Target, a response regulator from Burkholderia glumae (possibly a single domain of it): MNGQRTWICSGRKFSRAAARPVKVLVVDDDSDSADVAVIYLALMGIEARANKSSRETLAEFRLFAPDVVLLDINMPDLNGFDVARWLRGSTPAQNTVIVAYTCEAWEEIEACAVDAGFDGYFQKASEPALLVRFLKGYEKAGSVDER

Starting design, a 66-residue minibinder: MKKATYSDEKLEELLERAARAVKRARRRIKSDGTKDPRKRRRSEPRSREIIEFFYAIYEKLLEMFQ

This is the structural model for those sequences.
């Protein structure tokens, strides 16, 4: 159909000690969406955790220390833009990749996402293997990230 | 356990969790889907996401069992 279900919004990359898996925090108030994503990522060798409370995100972020935060936009209490701004105010999050993970069309959220400090966008219901490649593209080790 | 990084019991657990998510997603669609077909189209991406992940999980698990 269309192939533009992902966008790269910054040049930010993560790095990690060799050997350890990439760490991804999935922040999404829909537990089933978060759960299936976490399961798949784990099977692909990524260490993933789900967090369904936008208010608890900073605490979980500090405990887990993820390389990437996969962050839903439409959440009750604090929306994904608020959470992203909150994470960017934290020193550890300066080096963390934050990806908008949402059903919203990019054209509808682009300005807010860039302003809030998102590094990328992945549309929900896209192919799961694409998600893995997209996230790994943010690692410094020679990913293919240009188009 | 032999070939995978996960025990057979763990792999079964993961598949059951994913299957339950699919069942819940189907129930949510039925609740909404007794209504306007246009509304079903707007909710389809969430259902499709869960189903796409389930098939990807299942396919990966088959590879691990070989």
């Amino acid at each position: 159909m269309n192939g533009q279900r992902t966008w790269i919004c910054s040049g930010r990359k993560f790095s990690r000690a060799a050997a350890r898996p990439v760490k991804v925090l999935v922040v999404d108030d829909d537990s089933d969406s978060a759960d299936v994503a976490v399961i798949y990522l784990a099977l692909m060798g990524i260490e993933a955790r789900a967090n369904k409370s936008s208010r608890e995100t900073l605490a979980e972020f500090r405990l887990f220390a993820p390389d990437v935060v996969l962050l839903d936009i439409n959440m009750p209490d604090l929306n994904g833009f608020d959470v992203a701004r909150w994470l960017r105010g934290s020193t550890p999050a300066q080096n963390t990749v934050i990806v908008a993970y949402t059903c919203e069309a990019w054209e509808e959220i682009e300005a807010c996402a860039v302003d809030a400090g998102f590094d990328g966008y992945f549309q929900k219901a896209s192919e799961p293997a694409l998600l893995v490649r997209f996230l790994k593209g943010y690692e410094k080790a020679g990913s293919v990230d240009e188009r | 356990m032999k070939k995978a990084t996960y025990s057979d019991e763990k792999l079964e657990e993961l598949l059951e969790r994913a299957a339950r998510a699919v069942k819940r997603a189907r129930r949510r669609i039925k609740s909404d889907g007794t209504k306007d077909p246009r509304k079903r189209r707007r909710s389809e991406p969430r259902s499709r996401e869960i189903i796409e992940f389930f098939y990807a999980i299942y396919e990966k698990l088959l590879e691990m069992f070989q």

The site centered on a helical stretch of the target, running from acidic D32 and D35 to a nonpolar surface of V36, I39, Y40, L43 and M44. Beside it lay P128 and L131, strand residue Y101, and loops carrying D30, C103, E104, K124 and A125. The binder covered this with two helices. All structures here were generated by a model, and every effect on binding was predicted by scoring them, not measured.

The first variant was E49->N/E52->L, both in binder helix 2. E49 had hydrogen-bonded to target S33 and Y101 and rested against K124 and A125, while E52 lay on P128. Computed binding went up, and this became the template, the design on which further swaps were made. N49 gave up S33 but kept Y101 and added a hydrogen bond to the A125 backbone. L52 covered both A125 and P128, small nonpolar residues that probably suit leucine better than a carboxylate.

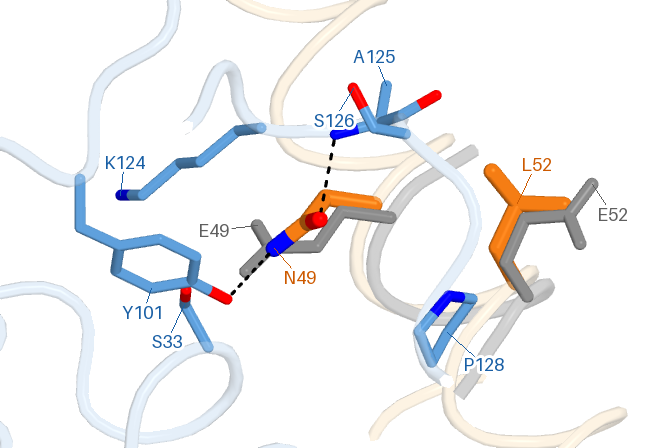
E49->N/E52->L near target Y101, K124, A125 and P128, with old side chains in gray, new ones in orange and target residues in blue. In every panel, a dashed line is a polar contact in that particular model; the discussion ignores those that don't recur across predictions.

In Y6->V/R17->V/K60->F, Y6 on the binder's N-terminal loop had touched target L43 and hydrogen-bonded to the A42 backbone. R17 in helix 1 had rested on I39, and K60 in helix 2 on L43 and M44. The modelled interface deteriorated. V17 touched D35 and I39 and F60 kept lysine's partners, but V6 had no lasting contact, so losing the tyrosine's reach may have contributed.

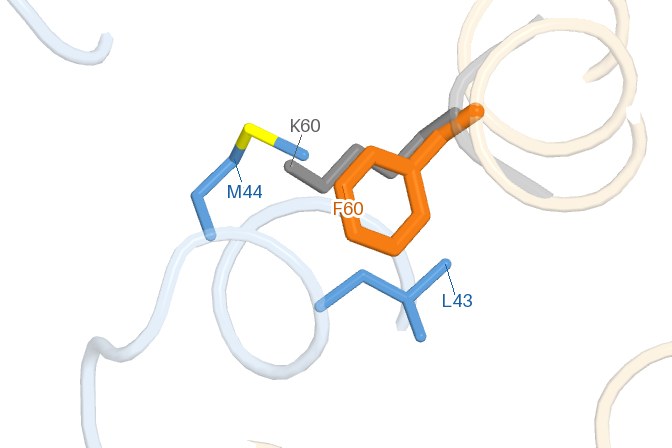
K60->F beside target L43 and M44.

A4->S/A21->K changed a loop alanine that grazed target A42 and a helix 1 alanine lying against D32. The variant underperformed in silico. S4 made no consistent contact, yet K21 reached V36 and formed salt bridges with D32 and D35, and binder N49 gained a hydrogen bond to S33. These contacts did not explain the decline.

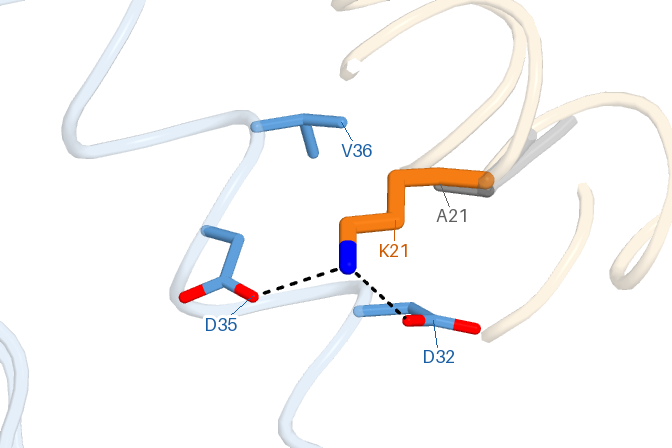
A21->K with target D32, D35 and V36.

A21->S/F53->A paired the position facing target D32 with the middle of helix 2, where F53 sat among V36, A37, Y40, P128 and L131. Computed binding fell sharply. S21 hydrogen-bonded to D32, but A53 reached only V36. Binder L52 also lost P128, and R46 came near the like-charged target K124, although R28 gained a salt bridge to D32. Emptying the nonpolar pocket was the likeliest cause.

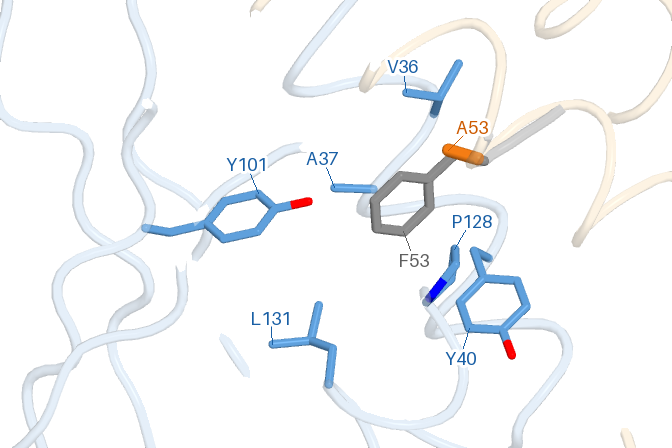
F53->A among target V36, A37, Y40, P128 and L131.

M1->P/K3->R/K60->R combined two N-terminal positions lacking stable target contacts with the lysine on target L43 and M44. It scored above the template in the model and replaced it. P1 and R3 still had no regular partners, whereas R60 kept both of lysine's and added a hydrogen bond to the L43 backbone. Arginine can lie along nonpolar side chains while its tip reaches a carbonyl, a plausible source of the gain.

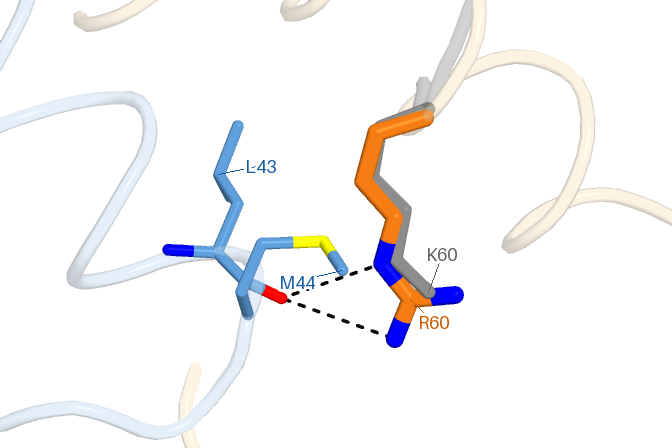
K60->R beside target L43 and M44.

Before L14->R/I50->M, L14 in helix 1 touched target I39, and I50 in helix 2 sat against D32, S33 and V36. The pair was predicted to be very harmful. The model could not place the binder reliably, so no new contacts could be read. A charge beside I39 or a longer side chain at position 50 might each have disturbed the fit.

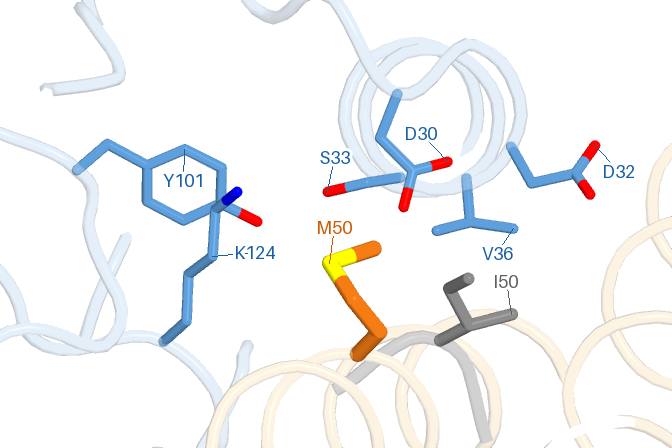
I50->M near target D32, S33 and V36, with the variant laid onto the template's pose.

A21->H/F53->I/R60->F altered the alanine against target D32, the ring in the V36/Y40/P128 pocket, and the arginine bonded to the L43 backbone. This variant scored far below the template in silico, and its position on the target was uncertain. Isoleucine lacks a flat ring and phenylalanine cannot donate arginine's hydrogen bond, but the three swaps could not be disentangled.

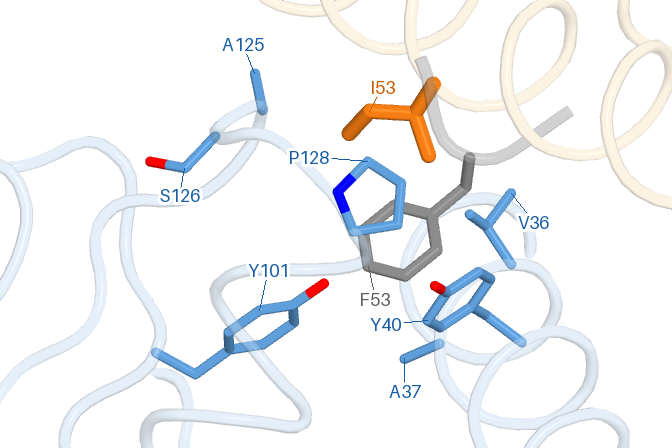
F53->I with target V36, A37, Y40 and P128.

N49->M/L52->I came next. N49 had hydrogen-bonded to target Y101 and the A125 backbone, and L52 had covered A125 and P128. Computed binding went down. M49 touched S33, V36, Y101 and K124 but made neither hydrogen bond, I52 kept only P128, and binder R48 came off A125. Nonpolar bulk seemed a poor exchange for the hold on that loop.

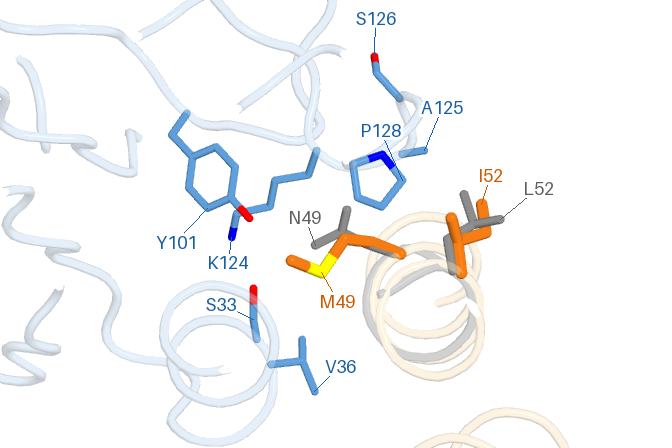
N49->M/L52->I near target Y101, K124, A125 and P128.

A21->R/R24->I/N49->Q replaced two helix 1 residues on target D32, of which R24 formed a salt bridge, along with the asparagine linking Y101 and A125. The modelled interface deteriorated badly. R21 paired with D32 and D35, while I24 merely touched D32. Q49 bonded to the A125 and S126 backbones but lost Y101, perhaps because glutamine was too long for that geometry. Binder R46 gained a salt bridge to target D72 but also approached K124.

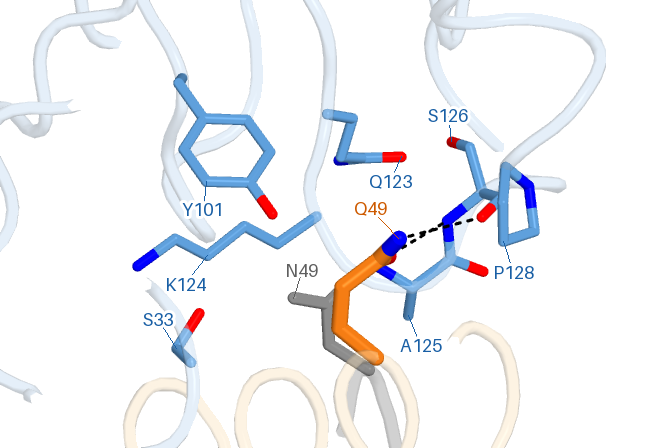
N49->Q near target Y101, K124, A125 and S126.

A21->N/N49->V/L52->F revisited the alanine on target D32, the asparagine bonded to Y101 and A125, and the leucine over A125 and P128. The result underperformed the template in silico. N21 hydrogen-bonded to D35 and F52 retained leucine's partners, but V49 lost both hydrogen bonds and binder P45 left C103. Again, a decline accompanied the loss of the bond to Y101.

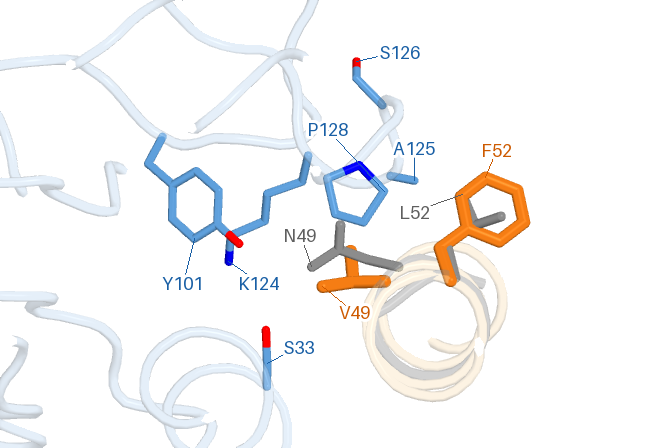
N49->V/L52->F near target Y101, K124, A125 and P128.

In A4->P/R17->I/P45->I, A4 had no persistent partner, R17 lay on target I39, and P45 in helix 2 touched C103. Computed binding rose, and all three swaps were carried into a new template. P4 brushed A42, I17 stayed on I39, and I45 spanned C103 and K124, while binder R42 gained contact with C103. Isoleucine may have covered these loops better and suited a helix better than proline, though no variant tested it alone.

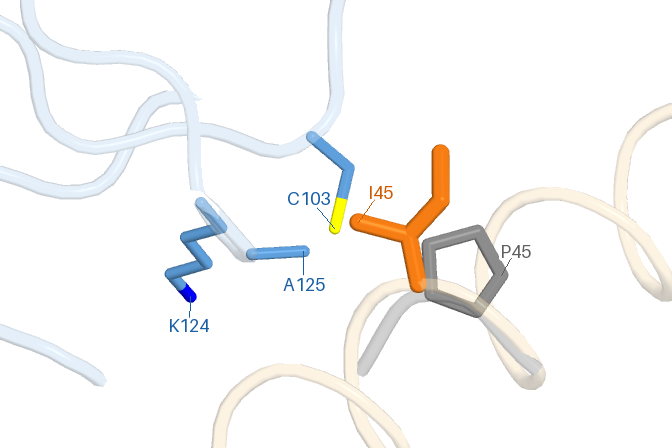
P45->I beside target C103, K124 and A125.

A18->L/R24->E/I57->G involved A18 in helix 1, just within reach of target V36 and I39, and R24, paired with D32. I57 in helix 2 nestled among V36, I39, Y40 and L43. The set was predicted to be harmful. L18 settled onto V36 and I39 and binder M64 onto L43, but E24 lost the salt bridge and G57 only skimmed Y40 and L43. The gap left by glycine was a likely cost.

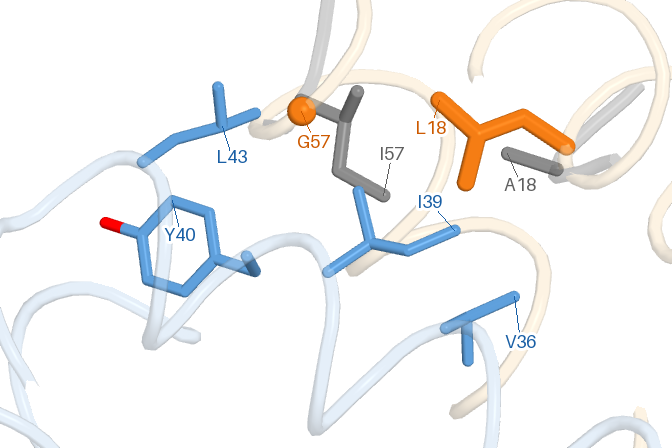
I57->G and A18->L near target V36, I39, Y40 and L43.

R46->E/F53->H/M64->L stayed within helix 2, where R46 formed a salt bridge with target D30, F53 filled its pocket and M64 grazed L43. Computed binding was essentially unchanged. E46 sat near the like charges of D28 and D30 but paired with K124 and hydrogen-bonded to S33. H53 lost A37 and L131 yet held V36, Y40 and P128, suggesting that a flat ring did much of the job. L64 still hardly met L43. The template was kept.

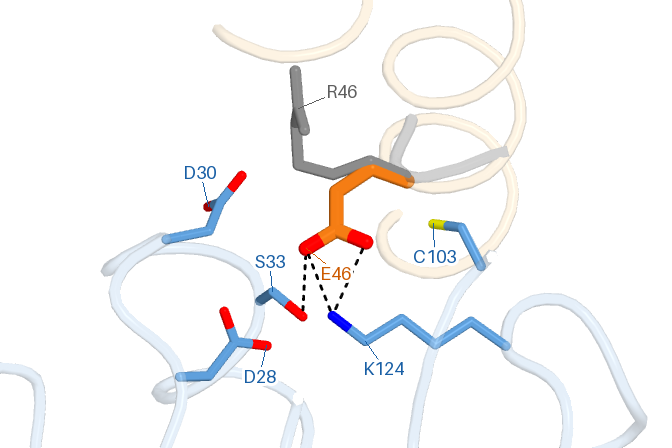
R46->E among target D28, D30, S33, C103 and K124.

R28->N/R46->H/I50->T exchanged the arginines paired with target D32 and D30, respectively, and the isoleucine on D32, S33 and V36. The variant scored below the template in the model. N28 lost contact, H46 touched C103 and hydrogen-bonded to K124, and T50 kept only V36. Since R46 had just been replaced without a net penalty, the reduced coverage of D32 and S33 seemed the more likely cause.

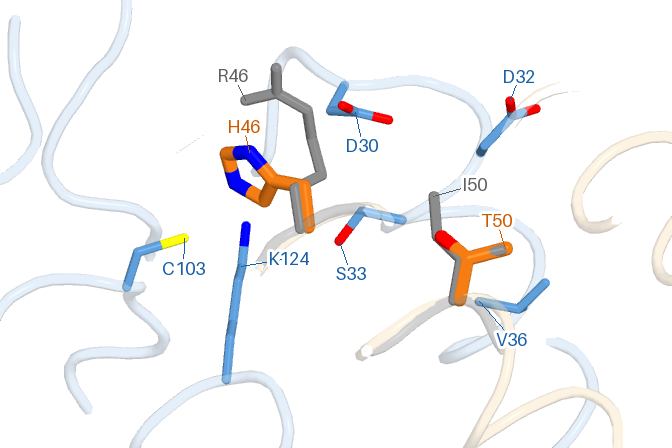
R46->H/I50->T near target D30, D32, S33, V36, C103 and K124.

For D8->R/R26->Q/R46->E, the two helix 1 positions had no steady partners, and R46 was paired with target D30. The swaps were predicted to be harmless but brought no gain, and were not kept. R8 and Q26 stayed clear of the target. E46 again formed a salt bridge with K124, this time close to D28, D30 and D72, so attraction and repulsion may have roughly balanced.

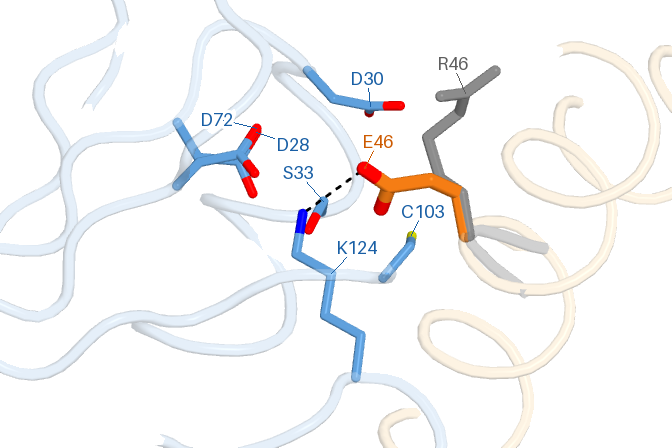
R46->E near target D28, D30, D72 and K124.

R3->M/I57->V/R60->E changed R3, which in this template touched target M44, I57 on V36, I39, Y40 and L43, and R60 with its bond to the L43 backbone. Computed binding dropped steeply. M3 lost contact, V57 retained only Y40, E60 scarcely reached Y40 and M44, and binder R42 left C103. Together the swaps appeared to loosen the hold on the nonpolar end of the target helix.

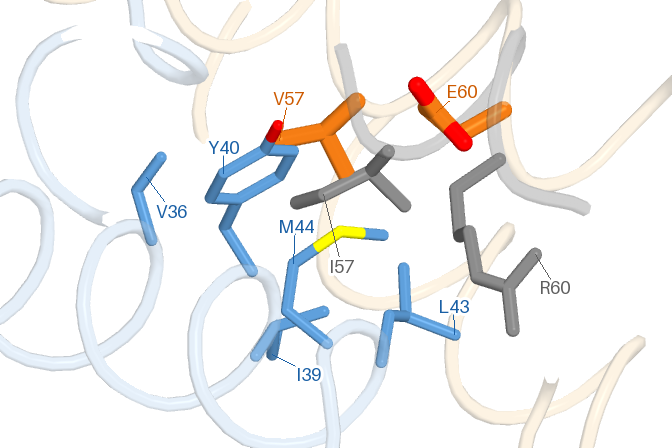
I57->V/R60->E with target V36, I39, Y40, L43 and M44.

In L11->H/R48->T/L61->I, L11 in helix 1 had only brushed target L43, while in helix 2 R48 lay on A125 and L61 on L43. The variant scored about level with the template in silico and did not replace it. Each new residue kept its predecessor's contact, and binder M64 moved onto L43. These edge positions seemed to ask little of their side chains.

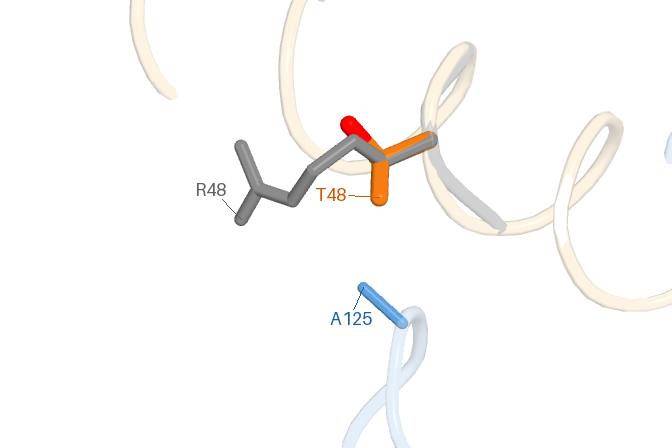
R48->T beside target A125.

L14->Y/R24->E/R42->Q altered L14 on target I39, R24 paired with D32, and R42 in helix 2, which touched N74 and C103 and formed a salt bridge with E104. The modelled interface held about steady, so the template stood. Y14 reached I39 and L43, E24 hardly touched D32, and Q42 hydrogen-bonded to E104. Binder Y6 gained a bond to the A42 backbone, and M64 met L43. Either the two salt bridges mattered little or the added contacts offset their loss.

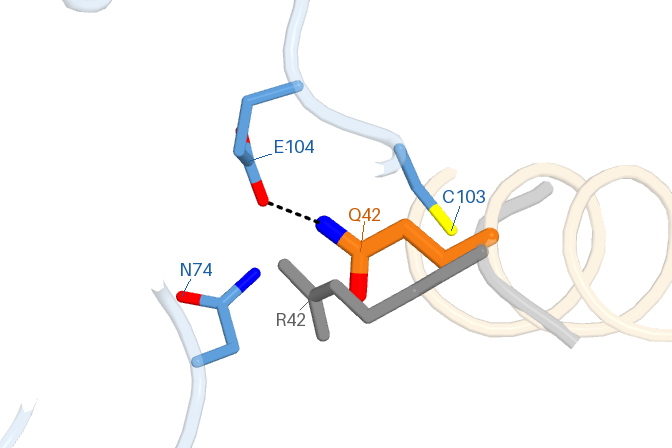
R42->Q near target N74, C103 and E104.

The best design overall was the template carrying M1->P/K3->R/A4->P/R17->I/P45->I/E49->N/E52->L/K60->R. Its computed binding was far above that of the start, and its interface was modelled with confidence.

Final sequence: PKRPTYSDEKLEELLEIAARAVKRARRRIKSDGTKDPRKRRRSEIRSRNIILFFYAIYERLLEMFQ

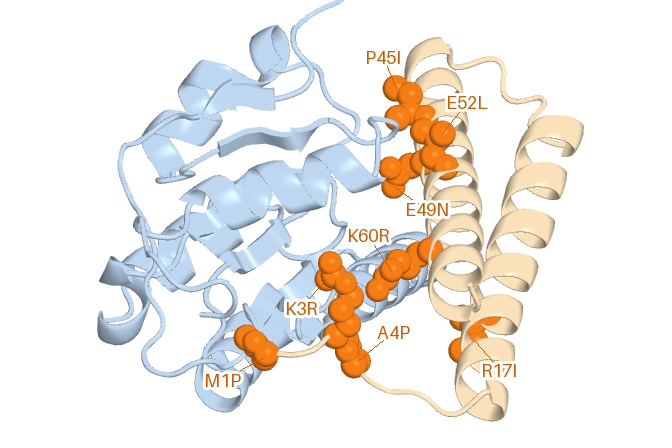
The whole final complex, with the target in pale blue, the binder in pale orange and side chains that differ from the start as orange spheres.

Because swaps always came in groups, the preferences for single positions were inferences. The predictions favored an interface carried by binder helix 2, with a flat ring at 53 in the pocket of target V36, Y40 and P128 (phenylalanine, with histidine tolerated), isoleucine at 50 over D32, S33 and V36, and isoleucine at 57 against V36, I39, Y40 and L43. Around this core they favored asparagine at 49 to link Y101 with the A125 backbone, leucine at 52 over A125 and P128, isoleucine at 45 on C103 and K124, and arginine at 60 to reach the L43 backbone.

Toward the binder's N-terminus, the favored pattern was tyrosine at 6 beside target L43, uncharged bulk at 14 and 17 against I39, and alanine at 21 next to D32. Arginines at 24, 28, 42 and 46 matched the target's acidic residues, although 24, 42 and 46 could be exchanged in some combinations without a predicted loss, as could 11, 48, 61 and 64.

The predictions argued against shrinking 50 or 57, lengthening 50, removing the ring at 53, giving up the Y101 bond at 49, or placing phenylalanine or glutamate at 60. They also gave no support to enlarging 21, since every variant that did so underperformed in silico, even when it gained salt bridges to D32 and D35.